# Mutating a minibinder against Regulator of RpoS

The target is Regulator of RpoS from a Flavobacteriales bacterium, and the sequence used may be one domain of it. The site combines a helical surface, bearing both hydrophobic and charged side chains, with neighbouring loops.

Target sequence: MSTELAIQHILLVDDEEDCNFVTRMVLKRSGYAGRITCFTSASAALEHLRSGEDRPDLMFVDINMPGMTGFDLLAACESDGILPNDHTSVVMFSSSNRPCDMDQARRFRSVVGYVEKALTTEAFEQVVSGHKTRRSPEKPACA

Starting 71-residue minibinder: QKLRPLRLTYTVKEKDAKEIVDEYVDLFGEDPFVFFKSPEVEPVPDPYEPRAKITFGIEAPEVNGVLLIHQ

Every structure here is predicted, and every change in binding comes from a computational model's assessment of those structures, not from measurement. Each round mutates the current lead, initially the starting design, and is compared with it.

## Round 1: Leu8Val

Leu8, on the binder's first strand, rests against target Asp18 and Val22. What does a shorter, branched side chain do here?

The mutation is predicted to be beneficial and is carried forward. Val8 touches only Asp18, but binder Arg7 and Lys13 gain backbone hydrogen bonds to target Asp18 and Glu116, while a few contacts elsewhere lapse. Valine favors strands and may help this one settle against the target.

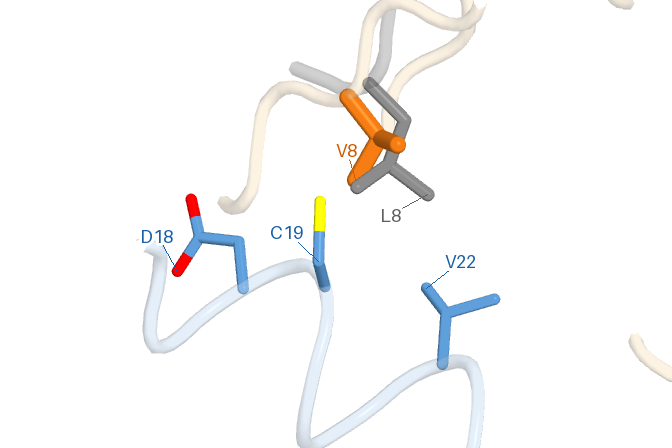
Leu8Val beside target Asp18, Cys19 and Val22, with the old side chain gray, the new one orange and target residues blue. Each close-up shows one of several predicted models, with close polar atoms joined by dashes; some don't hold up in repeat predictions, and the text doesn't count them.

## Round 2: Pro39Ala

Pro39, in the binder's second strand, has no lasting contact with the target. Does replacing it matter?

The result is a predicted gain, and Ala39 joins the current lead. It makes no steady contact either, though binder Val8 now reaches target Cys19 and Val22, and some hydrogen bonds come and go. Alanine restores the backbone NH that proline lacks, so the benefit may come through the binder's fold.

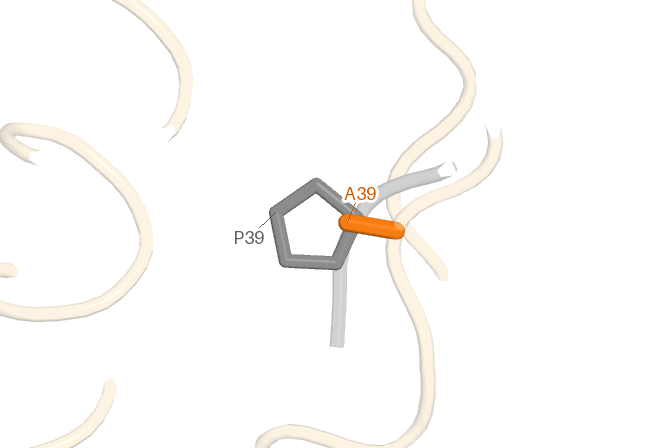
Pro39Ala, with no target residue near enough to draw.

## Round 3: Thr9Ile + Tyr10Leu + Asp31Asn

On the binder's first strand, Thr9 grazes target Glu16 and Cys19, and Tyr10 lies against Cys19, Lys117 and Ala118. Binder loop residue Asp31 touches target Met25. How do these replacements fare together?

They are predicted to be strongly damaging and are dropped. Asn31 keeps Met25, but Ile9 has no steady partner, Leu10 loses Cys19, and binder Val8 loses Asp18 and Cys19. The strand appears to loosen, though no single mutation can be blamed.

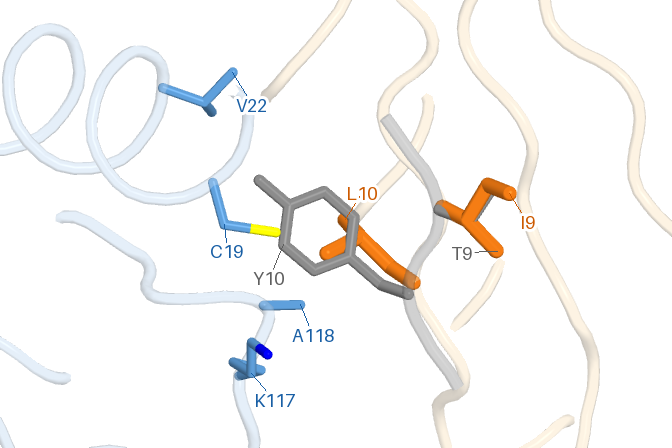
Tyr10Leu and Thr9Ile near target Cys19, Val22, Lys117 and Ala118.

## Round 4: Tyr10Phe + Glu23Val + Phe28Asp

Binder Tyr10 contacts target Cys19, Lys117 and Ala118. On the binder's helix, Glu23 touches target Thr120 and hydrogen-bonds to Thr121 and Arg29, while Phe28 covers Val22 and Met25. What follows when all three change?

A large predicted loss rules out this variant. It cannot be placed reliably on the target, so its contacts are unknown. Putting charged aspartate against a hydrophobic patch is a plausible cause, but the other mutations may contribute.

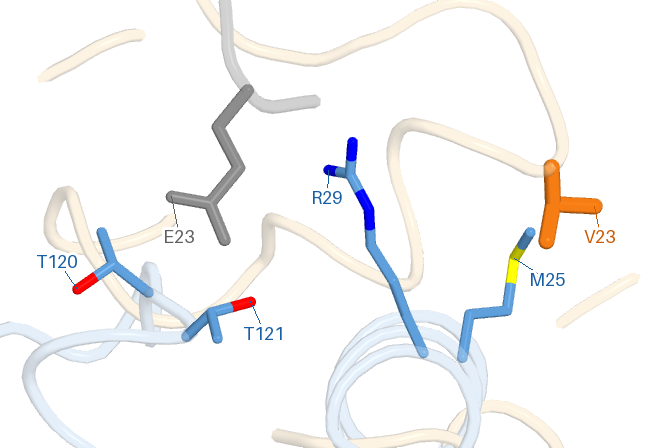
Glu23Val, overlaid on the earlier design's pose, with target Met25, Arg29, Thr120 and Thr121.

## Round 5: Asp26Gln

Asp26, on the binder's helix, lies against target Arg29. What is the effect of a longer, uncharged side chain?

It is predicted to be neutral, so Asp26 stays. Gln26 hydrogen-bonds to Arg29, while binder Glu23 loses its backbone bond to that arginine. One polar interaction seems to offset the other.

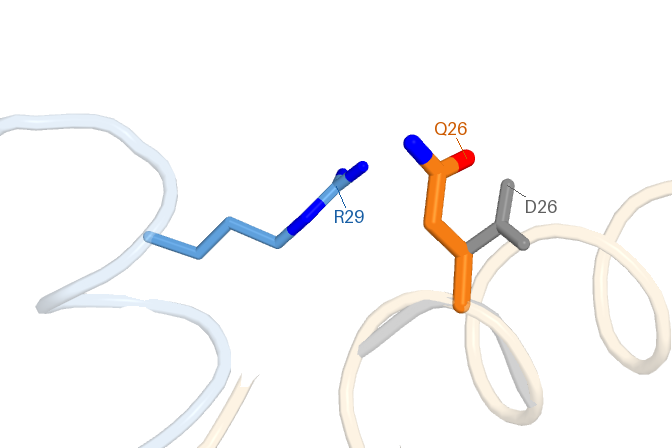
Asp26Gln next to target Arg29.

## Round 6: Val8Leu + Tyr48Glu + Ile69Leu

Binder Val8 contacts target Asp18, Cys19 and Val22. In the binder's loops, Tyr48 leans on target Arg98 and Pro99, and Ile69 on Phe21, Arg24 and Met25. Where does this combination land?

It is predicted to be tolerated, without displacing the current lead. Leu8 keeps valine's partners, Glu48 only brushes Pro99, and Leu69 adds target Lys28. Opposing effects may cancel, or valine's earlier advantage may depend on context.

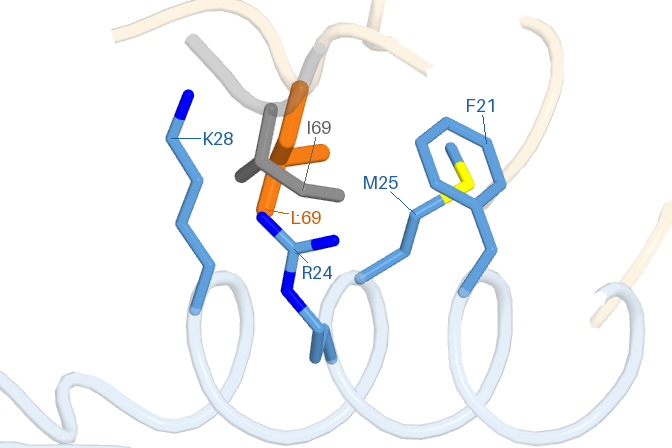
Ile69Leu among target Phe21, Arg24, Met25 and Lys28.

## Round 7: Ile69Met

Binder Ile69 sits against target Phe21, Arg24 and Met25. How does flexible, unbranched methionine compare?

The swap is predicted to be neutral and is not kept from this round. Met69 meets the same residues, suggesting that this spot accepts hydrophobic side chains of various shapes.

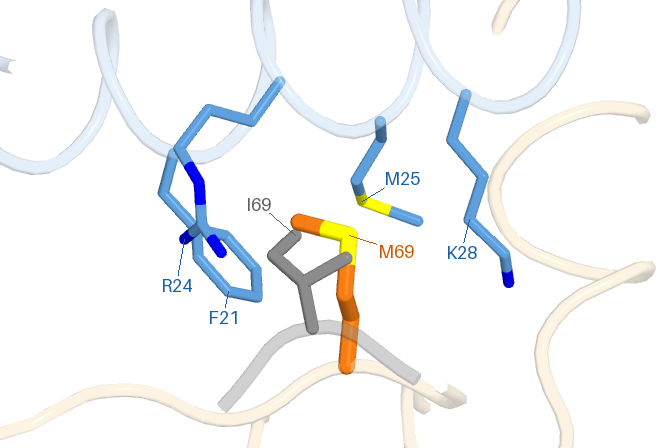
Ile69Met with target Phe21, Arg24, Met25 and Lys28.

## Round 8: Glu30Gly

Glu30, on the binder's helix, forms a salt bridge with target Arg29. What happens without its side chain?

There is no appreciable predicted change, and the current lead stands. Gly30 hardly reaches Arg29, whose backbone-mediated hydrogen bond shifts from binder Glu23 to Asp26. The bridge may be worth little because water competes for both charges.

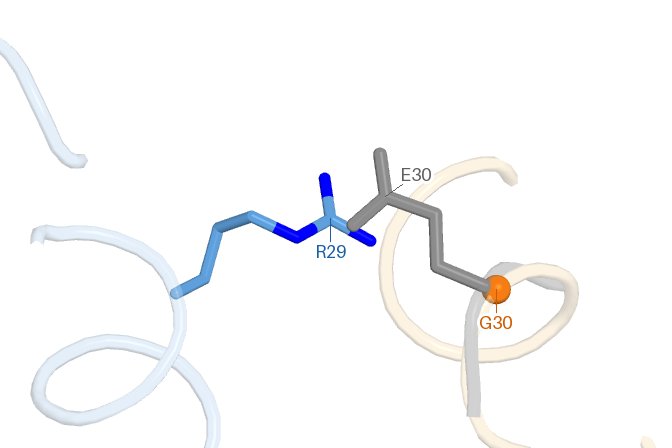
Glu30Gly beside target Arg29.

## Round 9: Glu30Gln

Binder Glu30 still pairs with target Arg29. What if it keeps its length but loses its charge?

This is also predicted to be tolerated, and Glu30 remains. Gln30 only skims Arg29. Glycine and glutamine together suggest that this salt bridge is dispensable.

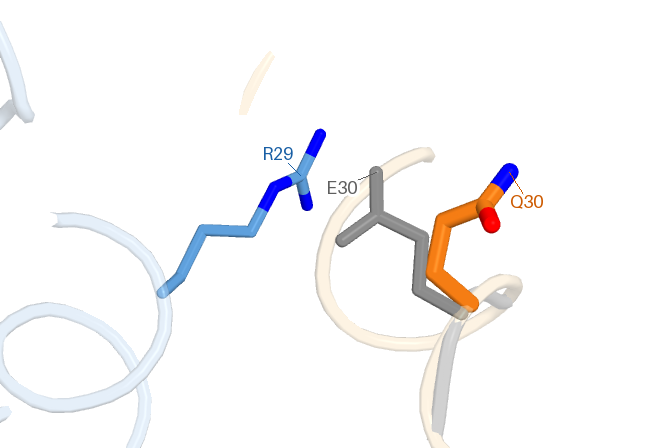
Glu30Gln beside target Arg29.

## Round 10: Glu19Asp + Glu23Phe + Ile69Met

On the binder's helix, Glu19 sits near the like-charged target Glu122, and Glu23 touches Thr120 and hydrogen-bonds to Thr121 and Arg29. Binder Ile69 contacts target Phe21, Arg24 and Met25. What do these mutations add up to?

The combination is predicted to be advantageous, and all three enter the current lead. Shorter Asp19 no longer approaches Glu122. Phe23 gives up the hydrogen bonds and lies across target Val26, Thr120 and Thr121, while Met69 keeps isoleucine's partners. Since Ile69Met alone is neutral, reduced repulsion, added nonpolar packing or both probably explain the gain.

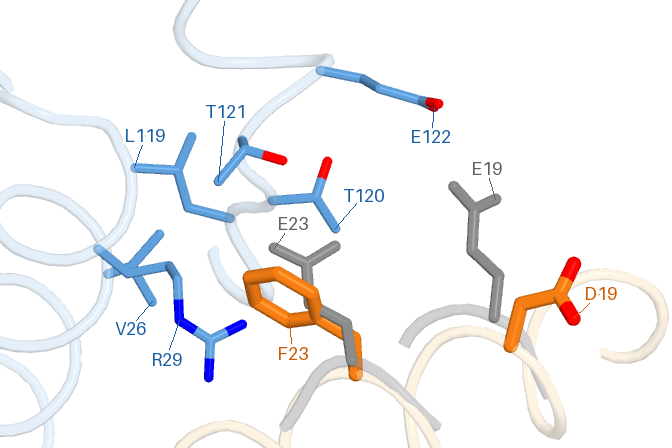
Glu23Phe and Glu19Asp with target Val26, Arg29, Leu119, Thr120, Thr121 and Glu122.

## Round 11: Lys53Arg

Lys53, on the binder's third strand, has no steady target partner. Does a different positive side chain alter anything?

The mutation is predicted to be neutral and is left out. Arg53 finds no partner either, consistent with a conservative swap outside the interface.

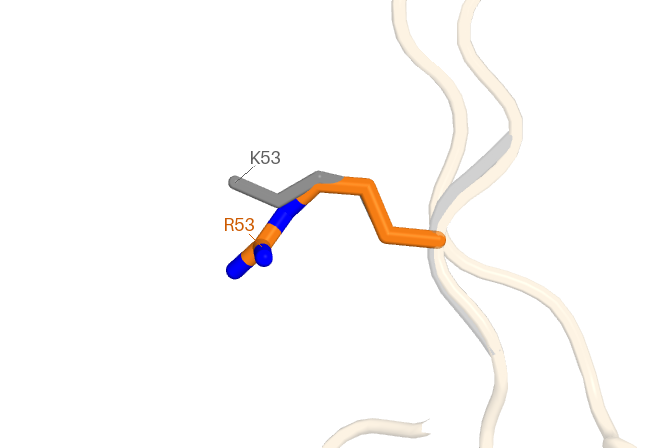
Lys53Arg, with no target residue within drawing range.

## Round 12: Ile58Phe

Ile58, also on the binder's third strand, lightly touches target Phe21 and Val22. How does a larger, aromatic residue fare?

It is predicted to be deleterious, so Ile58 stays. Phe58 does press against Val22, and binder Asp31 gains a salt bridge to target Arg29. However, binder Arg4 and Asp26 lose their bridges to target Glu17 and Arg29, and binder Leu27 leaves Met25. The ring may push neighbouring parts of the interface out of position.

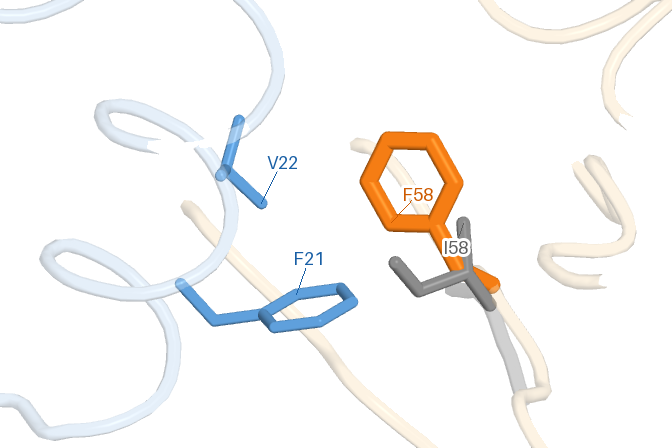
Ile58Phe near target Phe21 and Val22.

## Round 13: Leu68Ile

Binder loop residue Leu68 just reaches target Phe21. Does moving the side chain's branch point matter?

The change is predicted to be tolerated, leaving the current lead in place. Ile68 is equally peripheral, which probably explains the indifference.

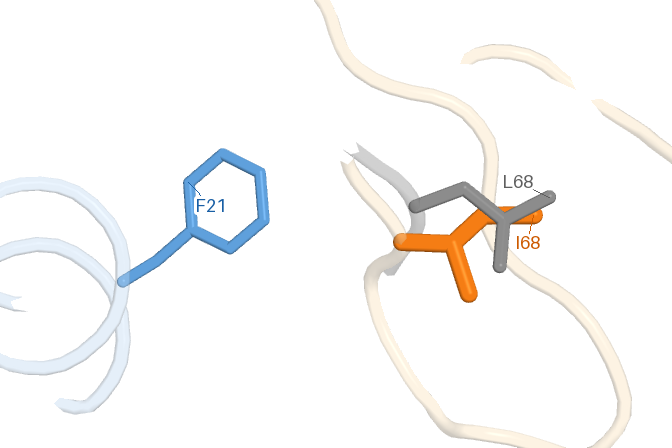
Leu68Ile near target Phe21.

## Round 14: Tyr10Ala

In the current lead, Tyr10 rests on target Lys117 and Ala118. What comes of trimming it to a methyl group?

A predicted loss follows, and tyrosine is retained. Ala10 keeps only Ala118, and binder Val8 loses target Cys19. The ring likely supplies packing against Lys117 and helps position the strand.

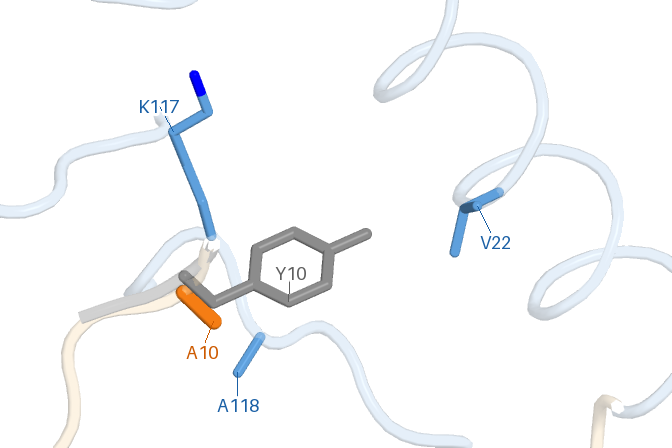
Tyr10Ala with target Val22, Lys117 and Ala118.

## Round 15: Tyr48Leu

Binder Tyr48 lies along target Asn97, Arg98 and Pro99. What does leucine do in this loop?

It is predicted to be neutral and is not adopted. Leu48 touches only Pro99, so the ring's wider contact seems to add little, in line with the variant containing Glu48.

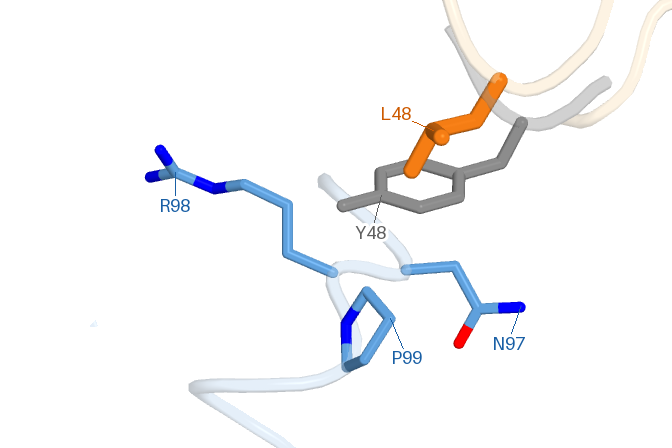
Tyr48Leu beside target Asn97, Arg98 and Pro99.

## Round 16: Thr11Val

Thr11, on the binder's first strand, grazes target Ser95 and Glu116. What is the effect of exchanging its hydroxyl for a methyl?

Predicted binding is essentially unchanged, and Thr11 stays. Val11 still brushes Ser95, suggesting that the hydroxyl does little at the interface.

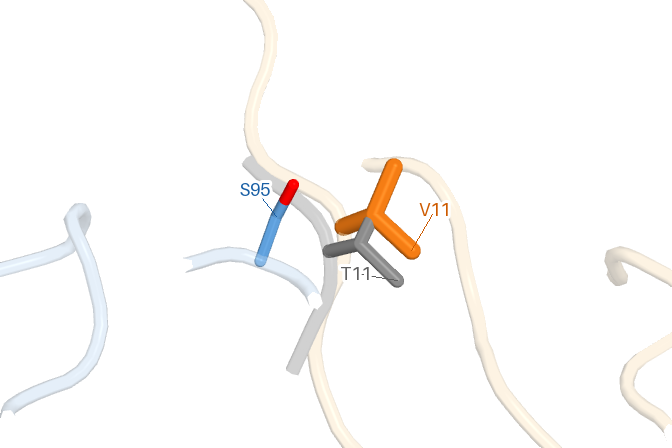
Thr11Val near target Ser95.

## Round 17: Tyr10Ile

Binder Tyr10 contacts target Lys117 and Ala118. How does a branched, strand-favoring hydrophobic residue compare?

The mutation is predicted to be damaging and is discarded. As with alanine, only the Ala118 contact survives, and binder Val8 loses target Cys19. Hydrophobicity alone appears insufficient, with tyrosine's reach or flat shape probably mattering too.

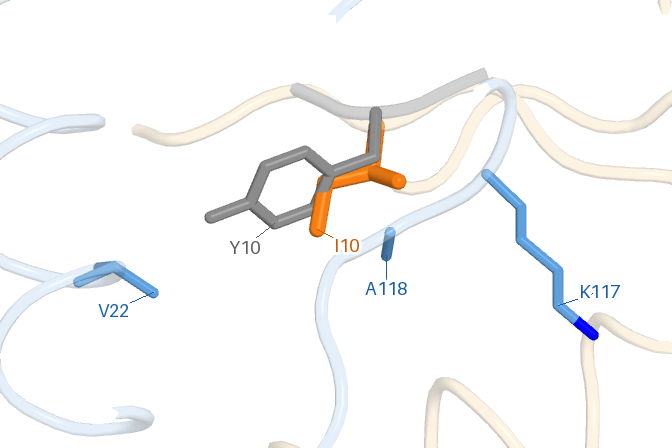
Tyr10Ile with target Val22, Lys117 and Ala118.

## Round 18: Leu6Asn + Leu27Asp + Gln71Tyr

Binder Leu6, on the first strand, contacts target Asp18 and Phe21. Binder Leu27, on the helix, covers target Met25, Val26 and Arg29, and the terminal Gln71 skims Lys28. What results from changing all three?

The set is predicted to be strongly deleterious and is rejected. Asn6 has no steady partner, Asp27 makes only a backbone hydrogen bond to Arg29, and Tyr71 grazes target Phe21, Arg24 and Lys28. Binder Arg4 also loses its salt bridges to target Glu17 and Asp18. Replacing the leucines with polar residues likely strips away important packing, though individual effects are unresolved.

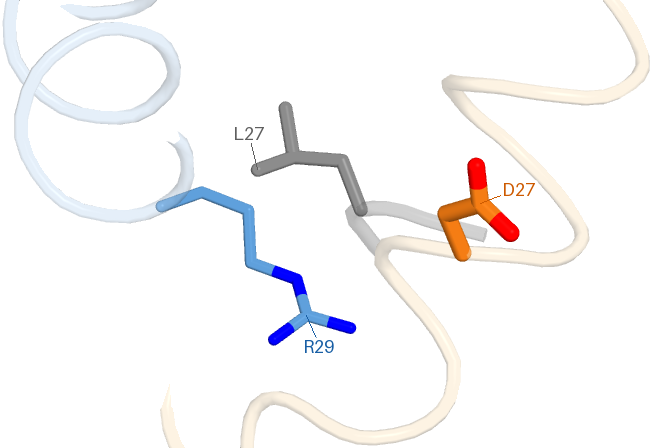
Leu27Asp beside target Arg29, with the old binder overlaid on the new pose.

## What this target wants from a binder

The best design is the one from round 10, carrying Leu8Val + Glu19Asp + Glu23Phe + Pro39Ala + Ile69Met. It shows a large predicted gain over the start, and its interface is modelled with confidence.

Final sequence: QKLRPLRVTYTVKEKDAKDIVDFYVDLFGEDPFVFFKSAEVEPVPDPYEPRAKITFGIEAPEVNGVLLMHQ

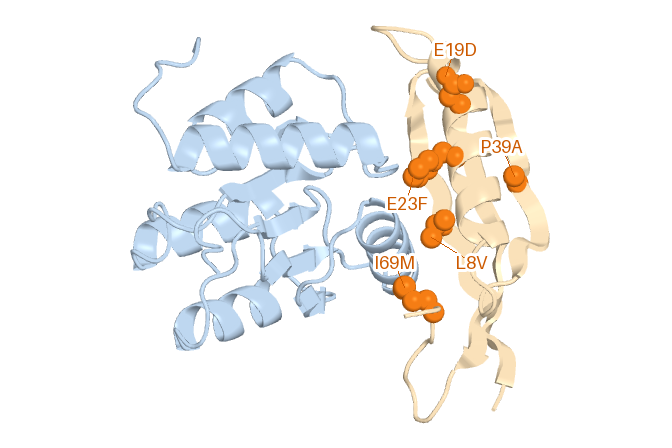
The final complex, with the target pale blue, the binder pale orange and side chains that differ from the start as orange spheres.

The predictions favor hydrophobic cover over target Phe21, Val22, Met25 and Val26, supplied by binder Leu6, Val8, Phe23, Tyr24, Leu27, Phe28 and Met69. Position 69 accepts isoleucine, leucine or methionine. At binder position 10, tyrosine against target Lys117 and Ala118 is preferred to alanine or isoleucine. Phe23 is favored together with Asp19, which stays clear of target Glu122, and alanine is preferred to proline at binder position 39, away from the interface.

Binder Arg4 bridges to target Glu17 and Asp18, and binder Tyr24 hydrogen-bonds to the backbone of target Leu119, although neither is tested by mutation. The salt bridge from binder position 30 and the ring at position 48 appear optional.

The predictions argue against a bulky ring at binder position 58 and, less certainly because those mutations come in combinations, against polar or charged residues at positions 6, 27 and 28.